# Antibody Fv contacts on sporulation protein YabP

An aspartate on one strand of the target, sporulation protein YabP from an unclassified Clostridium, draws a salt bridge and hydrogen bonds from the starting antibody Fv. The light chain follows that strand, while heavy-chain loops cover a neighbouring hydrophobic patch. All structures and binding outcomes here are computational predictions, and none is measured in an assay.

Target sequence: MVEERKQNNINVMQNVVLENREKLNVTGINDILSFDDQVVILSTDLGMLTIKGSELKINKLNIDESEVKIEGNISNIGYSQDTEEKKGENIFSKIFR

Starting Fv: VH: EVQLVQSGPELKKPGASVKVSCKASGYTSTLPFINWVRQAPGQGLEWMGWIDPDIDRTTYADDFKGRFVFSLDTSVSTAYLQISSLKAEDTAVYYCERIGLDYNWGQGTLVTVSS VL: DIQVTQSPSSLSASVGDRVTITCITSTDEISVVNWYQQKPGKVPKLLISGNSNLQPGVPSRFSGSGSGTDFTLTISSLQPEDVATYYCLQRYGPLYTFGQGTKVEIK

Predicted structure:
Amino acid sequence: MVEERKQNNINVMQNVVLENREKLNVTGINDILSFDDQVVILSTDLGMLTIKGSELKINKLNIDESEVKIEGNISNIGYSQDTEEKKGENIFSKIFR
Amino acid sequence: EVQLVQSGPELKKPGASVKVSCKASGYTSTLPFINWVRQAPGQGLEWMGWIDPDIDRTTYADDFKGRFVFSLDTSVSTAYLQISSLKAEDTAVYYCERIGLDYNWGQGTLVTVSS
Amino acid sequence: DIQVTQSPSSLSASVGDRVTITCITSTDEISVVNWYQQKPGKVPKLLISGNSNLQPGVPSRFSGSGSGTDFTLTISSLQPEDVATYYCLQRYGPLYTFGQGTKVEIK
Repeated sequence: MVEERKQNNINVMQNVVLENREKLNVTGINDILSFDDQVVILSTDLGMLTIKGSELKINKLNIDESEVKIEGNISNIGYSQDTEEKKGENIFSKIFR
Repeated sequence: EVQLVQSGPELKKPGASVKVSCKASGYTSTLPFINWVRQAPGQGLEWMGWIDPDIDRTTYADDFKGRFVFSLDTSVSTAYLQISSLKAEDTAVYYCERIGLDYNWGQGTLVTVSS
Repeated sequence: DIQVTQSPSSLSASVGDRVTITCITSTDEISVVNWYQQKPGKVPKLLISGNSNLQPGVPSRFSGSGSGTDFTLTISSLQPEDVATYYCLQRYGPLYTFGQGTKVEIK
């Protein structure tokens, strides 16, 4: 009989789900650094995450579950730590389309 | 781990200018989102504004629009606070804070403005 | 101008007491509050980000809660090393505002 070792407690703590470039759900956030109708800036364990667009608003903030829901016209989603692109466009945005 | 090292204390006369530096050391190819905070002697913390190099955006609190200028030199990982036309009421400790990542504080820079 | 009212302005409590500090914001739009500790002669230190996210290395006796306009920092069992001034930092959009501070002392 083989006893299975318990899986790691935490593998991936962040999801970024974009629907129709209009609704964005982000989990694993630590802080919201700034938000207005053109830019939302989030602190996460995976780095700072910047959302750019127009008519942006935070529809829901559930800090106890480290979650934010953003609505609007979303044009760019980028981590600040991408060394290949300093303008916020990166491979990450491509992956999450 | 990133540390923020600020320039040393300054003694200035009214009407002069001062430039406080805040250097991120350790590593990183980018400066993070930097807050500037003032604390006058015996007083509480006062938010002055922030600068974010990734989106080239600067925001000032209303009381700090005008004589207070934030800037960056990313080639040396250094943020700057310049205060022009110094007044006696500008006497304070000026802090930088790297927010969004580790929230580390610089050690503070005392600026004293007196005749 | 966004205003933040922090209360009490000072308090004195015994070791082991539960301490509660309240931060009331002037707007009920999405508000995010951070809590800072500043010991005498020291630089400030972040305790809590995003209303309730405890920072690494901060003792678990510290907790943050609240929503809307009412936010609370709680020390479940006050310790001698907790003597400090505590600040809330409220954010509204791109703007930040510190509360006036709460000085905590031991009886």

Numbering is sequential along each chain. Each design is built on, and compared with, the best so far, called the incumbent.

## The Met48 patch and the strand backbone

In silico, design 1, heavy-chain p.Phe33Ile with p.Gly100Asn, should sharply lower affinity. Heavy-chain Phe33 rests on target Leu33 and Met48, whereas isoleucine meets Ile41 and Met48. The new asparagine lies against Met48 but lacks the glycine's backbone hydrogen bond to target Ser43. The pose shifts, and heavy-chain Leu101 leaves target Gly47 and Met48. Either substitution could be responsible.

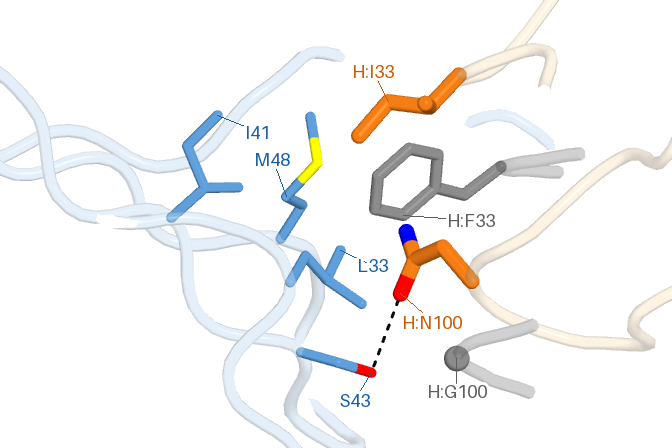
Heavy-chain p.Phe33Ile and p.Gly100Asn, old side chains gray and new ones orange, with target Leu33, Ile41, Ser43 and Met48 in blue. In every panel, a dashed line is a polar contact in that particular model; the text goes by what most predictions agree on, which may be fewer bonds.

Design 2 pairs heavy-chain p.Asp54His with light-chain p.Gly93Tyr and is predicted to bind far worse. The aspartate only grazes target Ser80, while the glycine makes a backbone-to-backbone hydrogen bond with target Phe35. A bulky ring might obstruct that close approach, but the variant has no reliable pose to inspect.

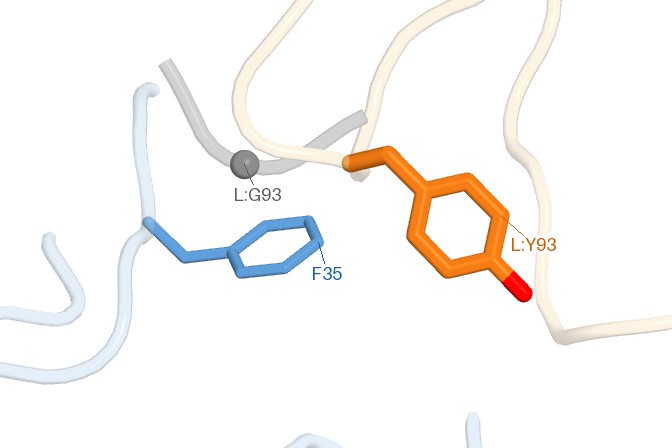
Light-chain p.Gly93Tyr beside target Phe35.

Predicted affinity after heavy-chain p.Phe33Ile and p.Arg57Gln, design 3, is greatly reduced. The pair removes the ring over target Leu33 and Met48, and the charge that pairs with target Asp36. No trustworthy pose emerges, and the two effects cannot be separated.

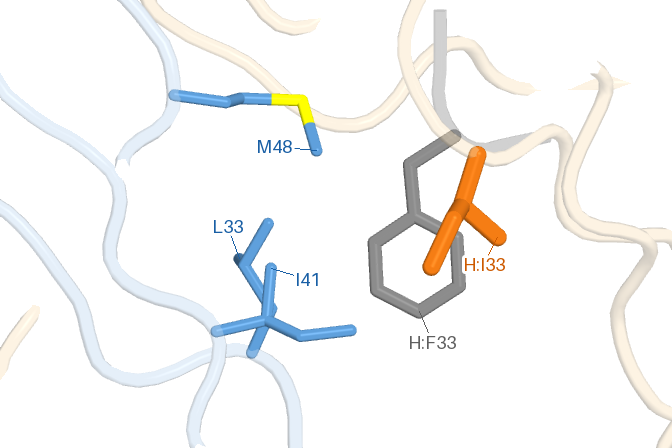
Heavy-chain p.Phe33Ile, laid onto the earlier design's pose, with target Leu33, Ile41 and Met48.

## The strand from Asp31 to Asp36

In silico, design 4, light-chain p.Arg91Lys, should raise affinity, and it becomes the incumbent. Lysine keeps the arginine's salt bridge to target Asp31 and its hydrogen bond to the Ile32 backbone, but gives up packing against Ile32 and Leu33. The slimmer cation may fit more easily, though the contacts alone do not explain the gain.

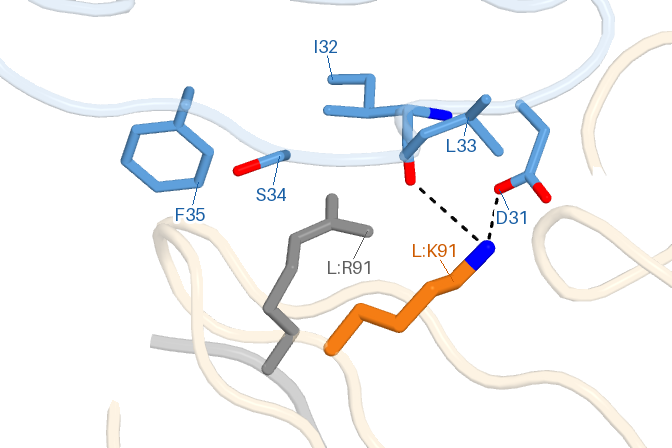
Light-chain p.Arg91Lys with target Asp31 through Phe35.

With light-chain p.Ile30Pro and p.Pro94Ile, design 5 is expected to bind about the same, so the incumbent stays. Light-chain Ile30 covers target Phe35, Ile58 and Leu61, of which proline reaches only Leu61. Light-chain position 94 goes from brushing target Ser34 and Phe35 to resting on Asp36. The pose shifts and heavy-chain Trp50 leaves Ser34, so gains and losses may cancel.

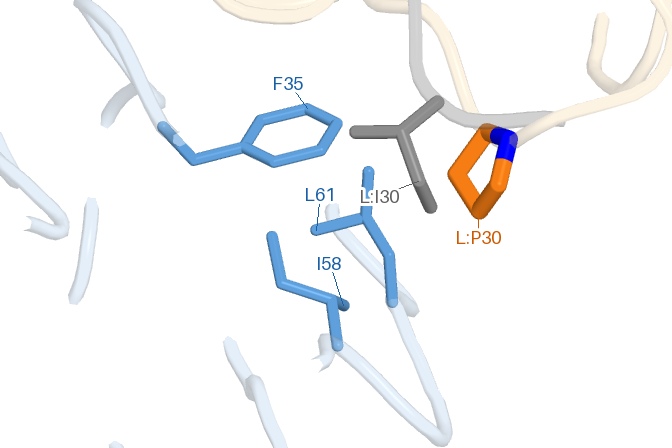
Light-chain p.Ile30Pro with target Phe35, Ile58 and Leu61.

Modelled affinity after light-chain p.Tyr96Lys, design 6, is reduced. The tyrosine both lies against target Leu33 and hydrogen-bonds to its backbone, while the flexible, charged lysine merely skims Ser34. The loss seems to spread, as heavy-chain Phe33 leaves Leu33 and heavy-chain Gly100 loses its bond to target Ser43.

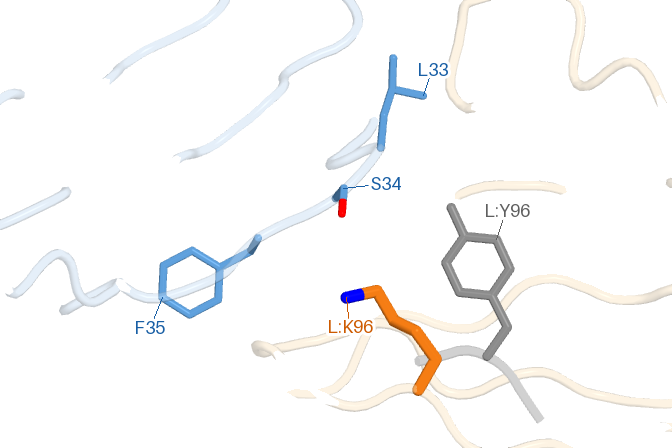
Light-chain p.Tyr96Lys with target Leu33, Ser34 and Phe35.

Design 7, heavy-chain p.Trp50Phe with light-chain p.Tyr96Leu, should lower affinity in silico. Phenylalanine keeps the tryptophan's contact with target Ser34. Leucine hardly reaches target Leu33 and has no hydroxyl for its backbone, making it the likelier cause. Heavy-chain Ile99 gains contact with Leu33, but the bond to target Ser43 again disappears.

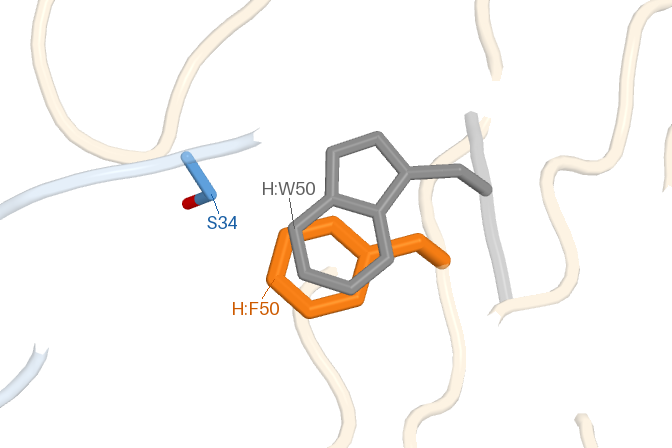
Heavy-chain p.Trp50Phe beside target Ser34.

Design 8 combines heavy-chain p.Gly100Arg with light-chain p.Ile30Trp and is predicted to bind worse. The glycine's bond to target Ser43 and the isoleucine's packing on target Phe35, Ile58 and Leu61 both go. In the shifted pose, neither large replacement finds a lasting partner.

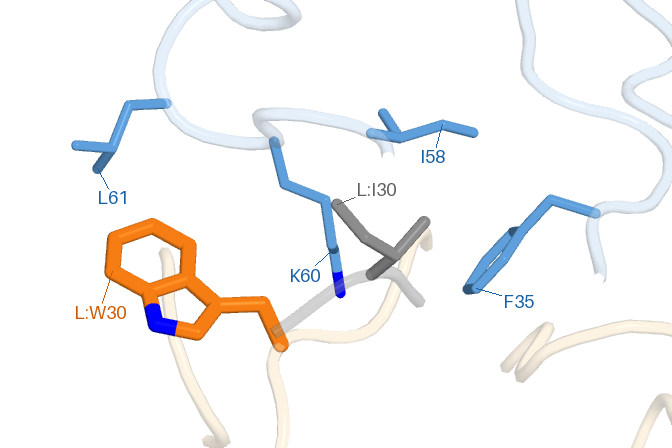
Light-chain p.Ile30Trp with target Phe35, Ile58, Lys60 and Leu61.

## Heavy-chain loops and the ring around Asp31

Computed affinity after heavy-chain p.Thr28Gly and p.Asp52Tyr, design 9, is improved, and both substitutions are carried forward. Glycine gives up the threonine's faint contact with target Asp82. Where the aspartate scarcely meets target Ile41, tyrosine lies across Ile41 and Met48, although heavy-chain Pro32 leaves Met48. An aromatic ring plausibly suits this hydrophobic patch better than a carboxylate, but neither change is tested alone.

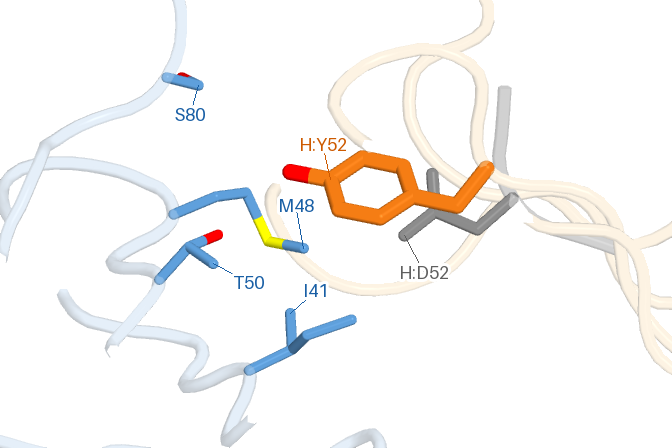
Heavy-chain p.Asp52Tyr with target Ile41, Met48, Thr50 and Ser80.

In silico, design 10, heavy-chain p.Gly100Lys, should not alter affinity, and it is set aside. Lysine trades the backbone bond to target Ser43 for a salt bridge with target Asp82, while heavy-chain Leu101 comes off target Gly47 and Met48. The new charge pair may just repay those losses.

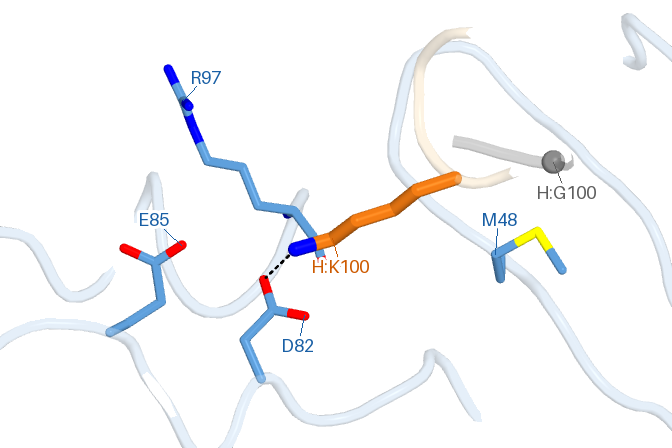
Heavy-chain p.Gly100Lys, the old binder laid onto the new pose, with target Met48, Asp82, Glu85 and Arg97.

Design 11, heavy-chain p.Tyr103Ser with light-chain p.Asn34Asp, is expected to bind about as well as the incumbent, which stays. Both original residues hydrogen-bond to target Asp31. Serine makes no stable contact, and the new aspartate puts a like charge beside Asp31. The pose shifts, loosening the light chain's hold on target Ile32. The contacts do not explain why this costs so little.

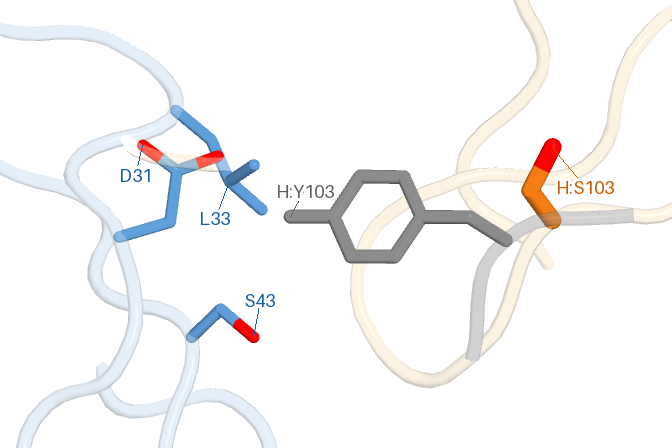
Heavy-chain p.Tyr103Ser with target Asp31, Leu33 and Ser43.

## CDR-L3 and the rim of the site

Predicted affinity after light-chain p.Lys91Trp and p.Gly93Glu, design 12, is greatly reduced. Tryptophan cannot replace the salt bridge to target Asp31, and glutamate adds bulk and charge where glycine bonds to the target Phe35 backbone. Without a dependable pose, either explanation remains open.

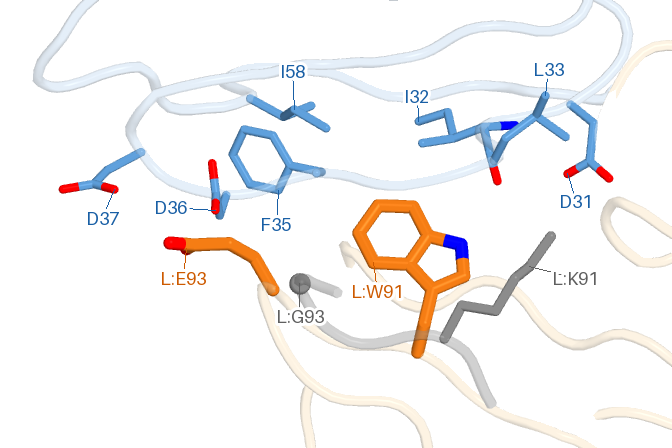
Light-chain p.Lys91Trp and p.Gly93Glu with target Asp31, Ile32, Leu33, Phe35, Asp36, Asp37 and Ile58.

In silico, design 13, light-chain p.Ser52Lys with p.Pro94Thr, should raise affinity, and it takes over as incumbent. The serine only grazes target Ile63, whereas the longer lysine lies along Ile63 and Asp64, where its charge may also help. Threonine firms up the proline's faint contact with target Asp36, and light-chain Tyr92 settles on target Phe35. Together these apparently outweigh the hydrogen bonds lost from heavy-chain Tyr103 to target Asp31 and from light-chain Lys91 to target Ile32.

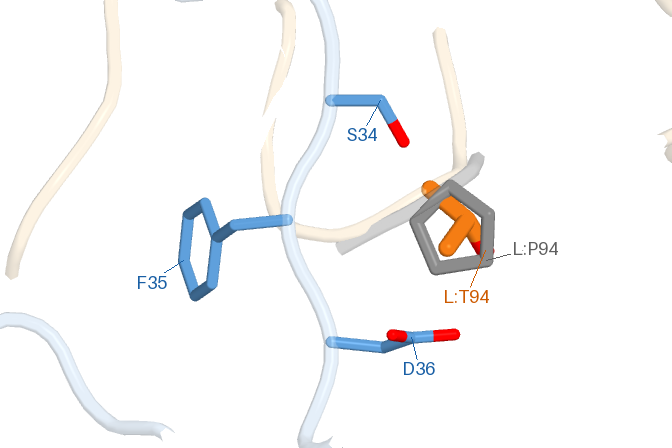
Light-chain p.Pro94Thr with target Ser34, Phe35 and Asp36.

With heavy-chain p.Gly100Phe and light-chain p.Lys91Met, design 14 is predicted to bind worse. Phenylalanine meets target Met48 and Ser80, and methionine meets target Ile32 and Phe35, but the Ser43 bond and Asp31 salt bridge are gone. The pose shifts and heavy-chain Leu101 loses its packing. New contacts here and elsewhere seem not to cover the losses.

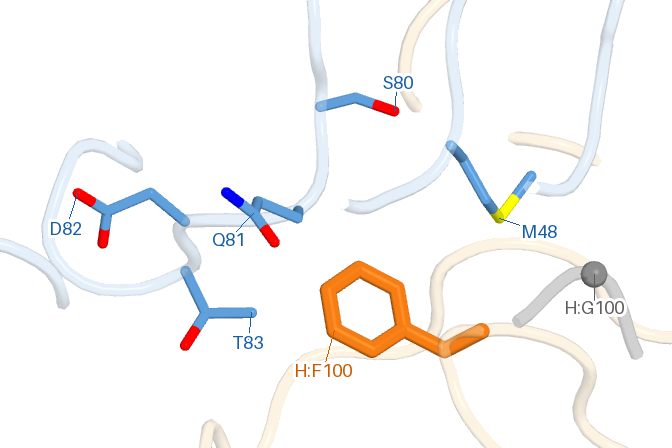
Heavy-chain p.Gly100Phe, the old binder laid onto the new pose, with target Met48 and Ser80 through Thr83.

Modelled affinity after heavy-chain p.Thr30Val and light-chain p.Gly50Leu, design 15, is essentially unchanged, so neither is kept. Valine rests on target Thr83, where threonine meets Asp82. Leucine turns the glycine's glancing contacts into broad packing on target Ile29 through Ile32, Leu61 and Ile63. Hydrogen bonds form to target Asn30 and Asp31, while light-chain Tyr92 leaves target Phe35. Why the richer interface brings no gain is unclear.

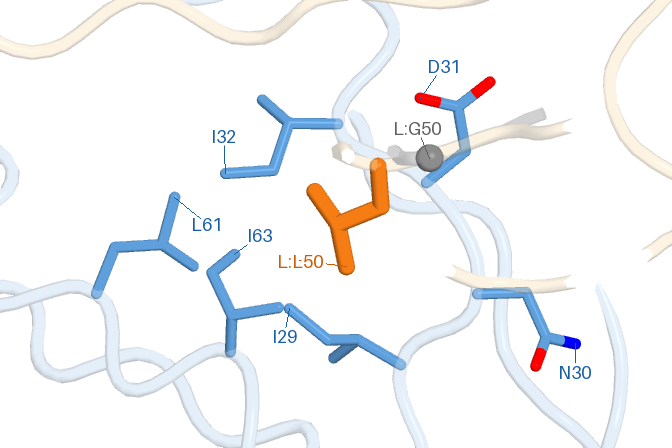
Light-chain p.Gly50Leu with target Ile29 through Ile32, Leu61 and Ile63.

In silico, design 16, light-chain p.Tyr96Phe, should lower affinity. Only the hydroxyl is removed, so the ring still rests on target Leu33 but cannot bond to its backbone. Heavy-chain Arg98 gains a salt bridge to target Asp82, and light-chain Tyr92 leaves target Phe35. Taken with the lysine and leucine variants, this suggests that the hydroxyl's bond matters.

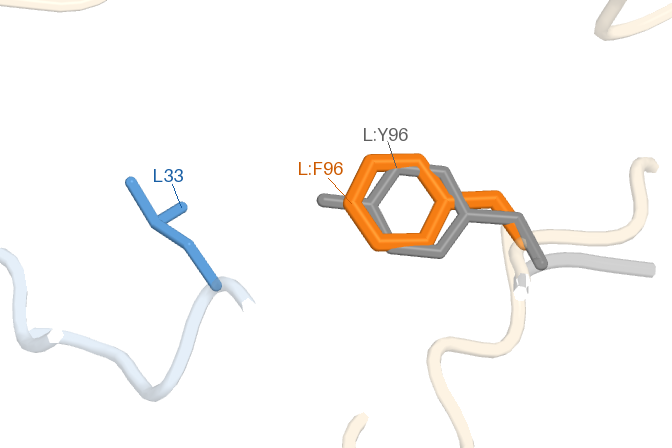
Light-chain p.Tyr96Phe beside target Leu33.

Design 17, heavy-chain p.Asp54Ile, is expected to bind about the same and is not adopted. Both side chains only brush target Ser80, so the change from acidic to hydrophobic probably has little to act on.

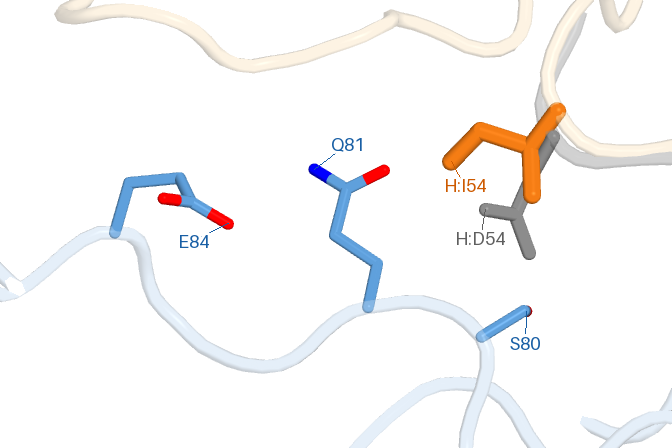
Heavy-chain p.Asp54Ile with target Ser80, Gln81 and Glu84.

## The whole interface

The best overall is design 13, which carries heavy-chain p.Thr28Gly and p.Asp52Tyr with light-chain p.Ser52Lys, p.Arg91Lys and p.Pro94Thr. It is predicted to bind far better than the starting Fv, with a confidently modelled interface.

Final Fv: VH: EVQLVQSGPELKKPGASVKVSCKASGYGSTLPFINWVRQAPGQGLEWMGWIYPDIDRTTYADDFKGRFVFSLDTSVSTAYLQISSLKAEDTAVYYCERIGLDYNWGQGTLVTVSS VL: DIQVTQSPSSLSASVGDRVTITCITSTDEISVVNWYQQKPGKVPKLLISGNKNLQPGVPSRFSGSGSGTDFTLTISSLQPEDVATYYCLQKYGTLYTFGQGTKVEIK

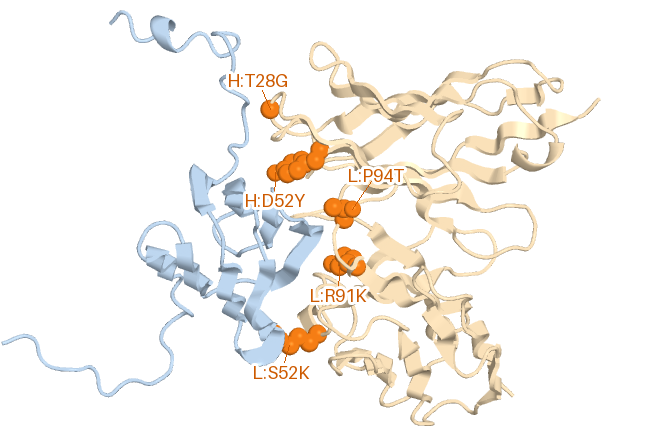
The final complex, target pale blue and binder pale orange, with side chains that differ from the start as orange spheres.

Along the target strand, the predictions favor lysine at light-chain 91 for Asp31 and tyrosine at light-chain 96 for both the side chain and backbone of Leu33. On evidence from paired substitutions, they also favor glycine at light-chain 93 against the Phe35 backbone and arginine at heavy-chain 57 for Asp36.

The target's Leu33, Ile41 and Met48 patch appears to suit aromatic rings at heavy-chain 33 and 52. Beside it, heavy-chain Gly100 bonds to target Ser43, and only lysine, which finds a salt bridge, replaces it without a predicted cost. Light-chain Ile30 covers target Phe35, Ile58 and Leu61, and light-chain Lys52 and Thr94, favored as a pair, extend the rim to target Ile63, Asp64 and Asp36.

The predictions argue against losing the hydroxyl at light-chain 96 and, less directly, against bulk at light-chain 93, an uncharged light-chain 91 or isoleucine at heavy-chain 33. Extra hydrophobic contact alone does not reliably improve predicted binding.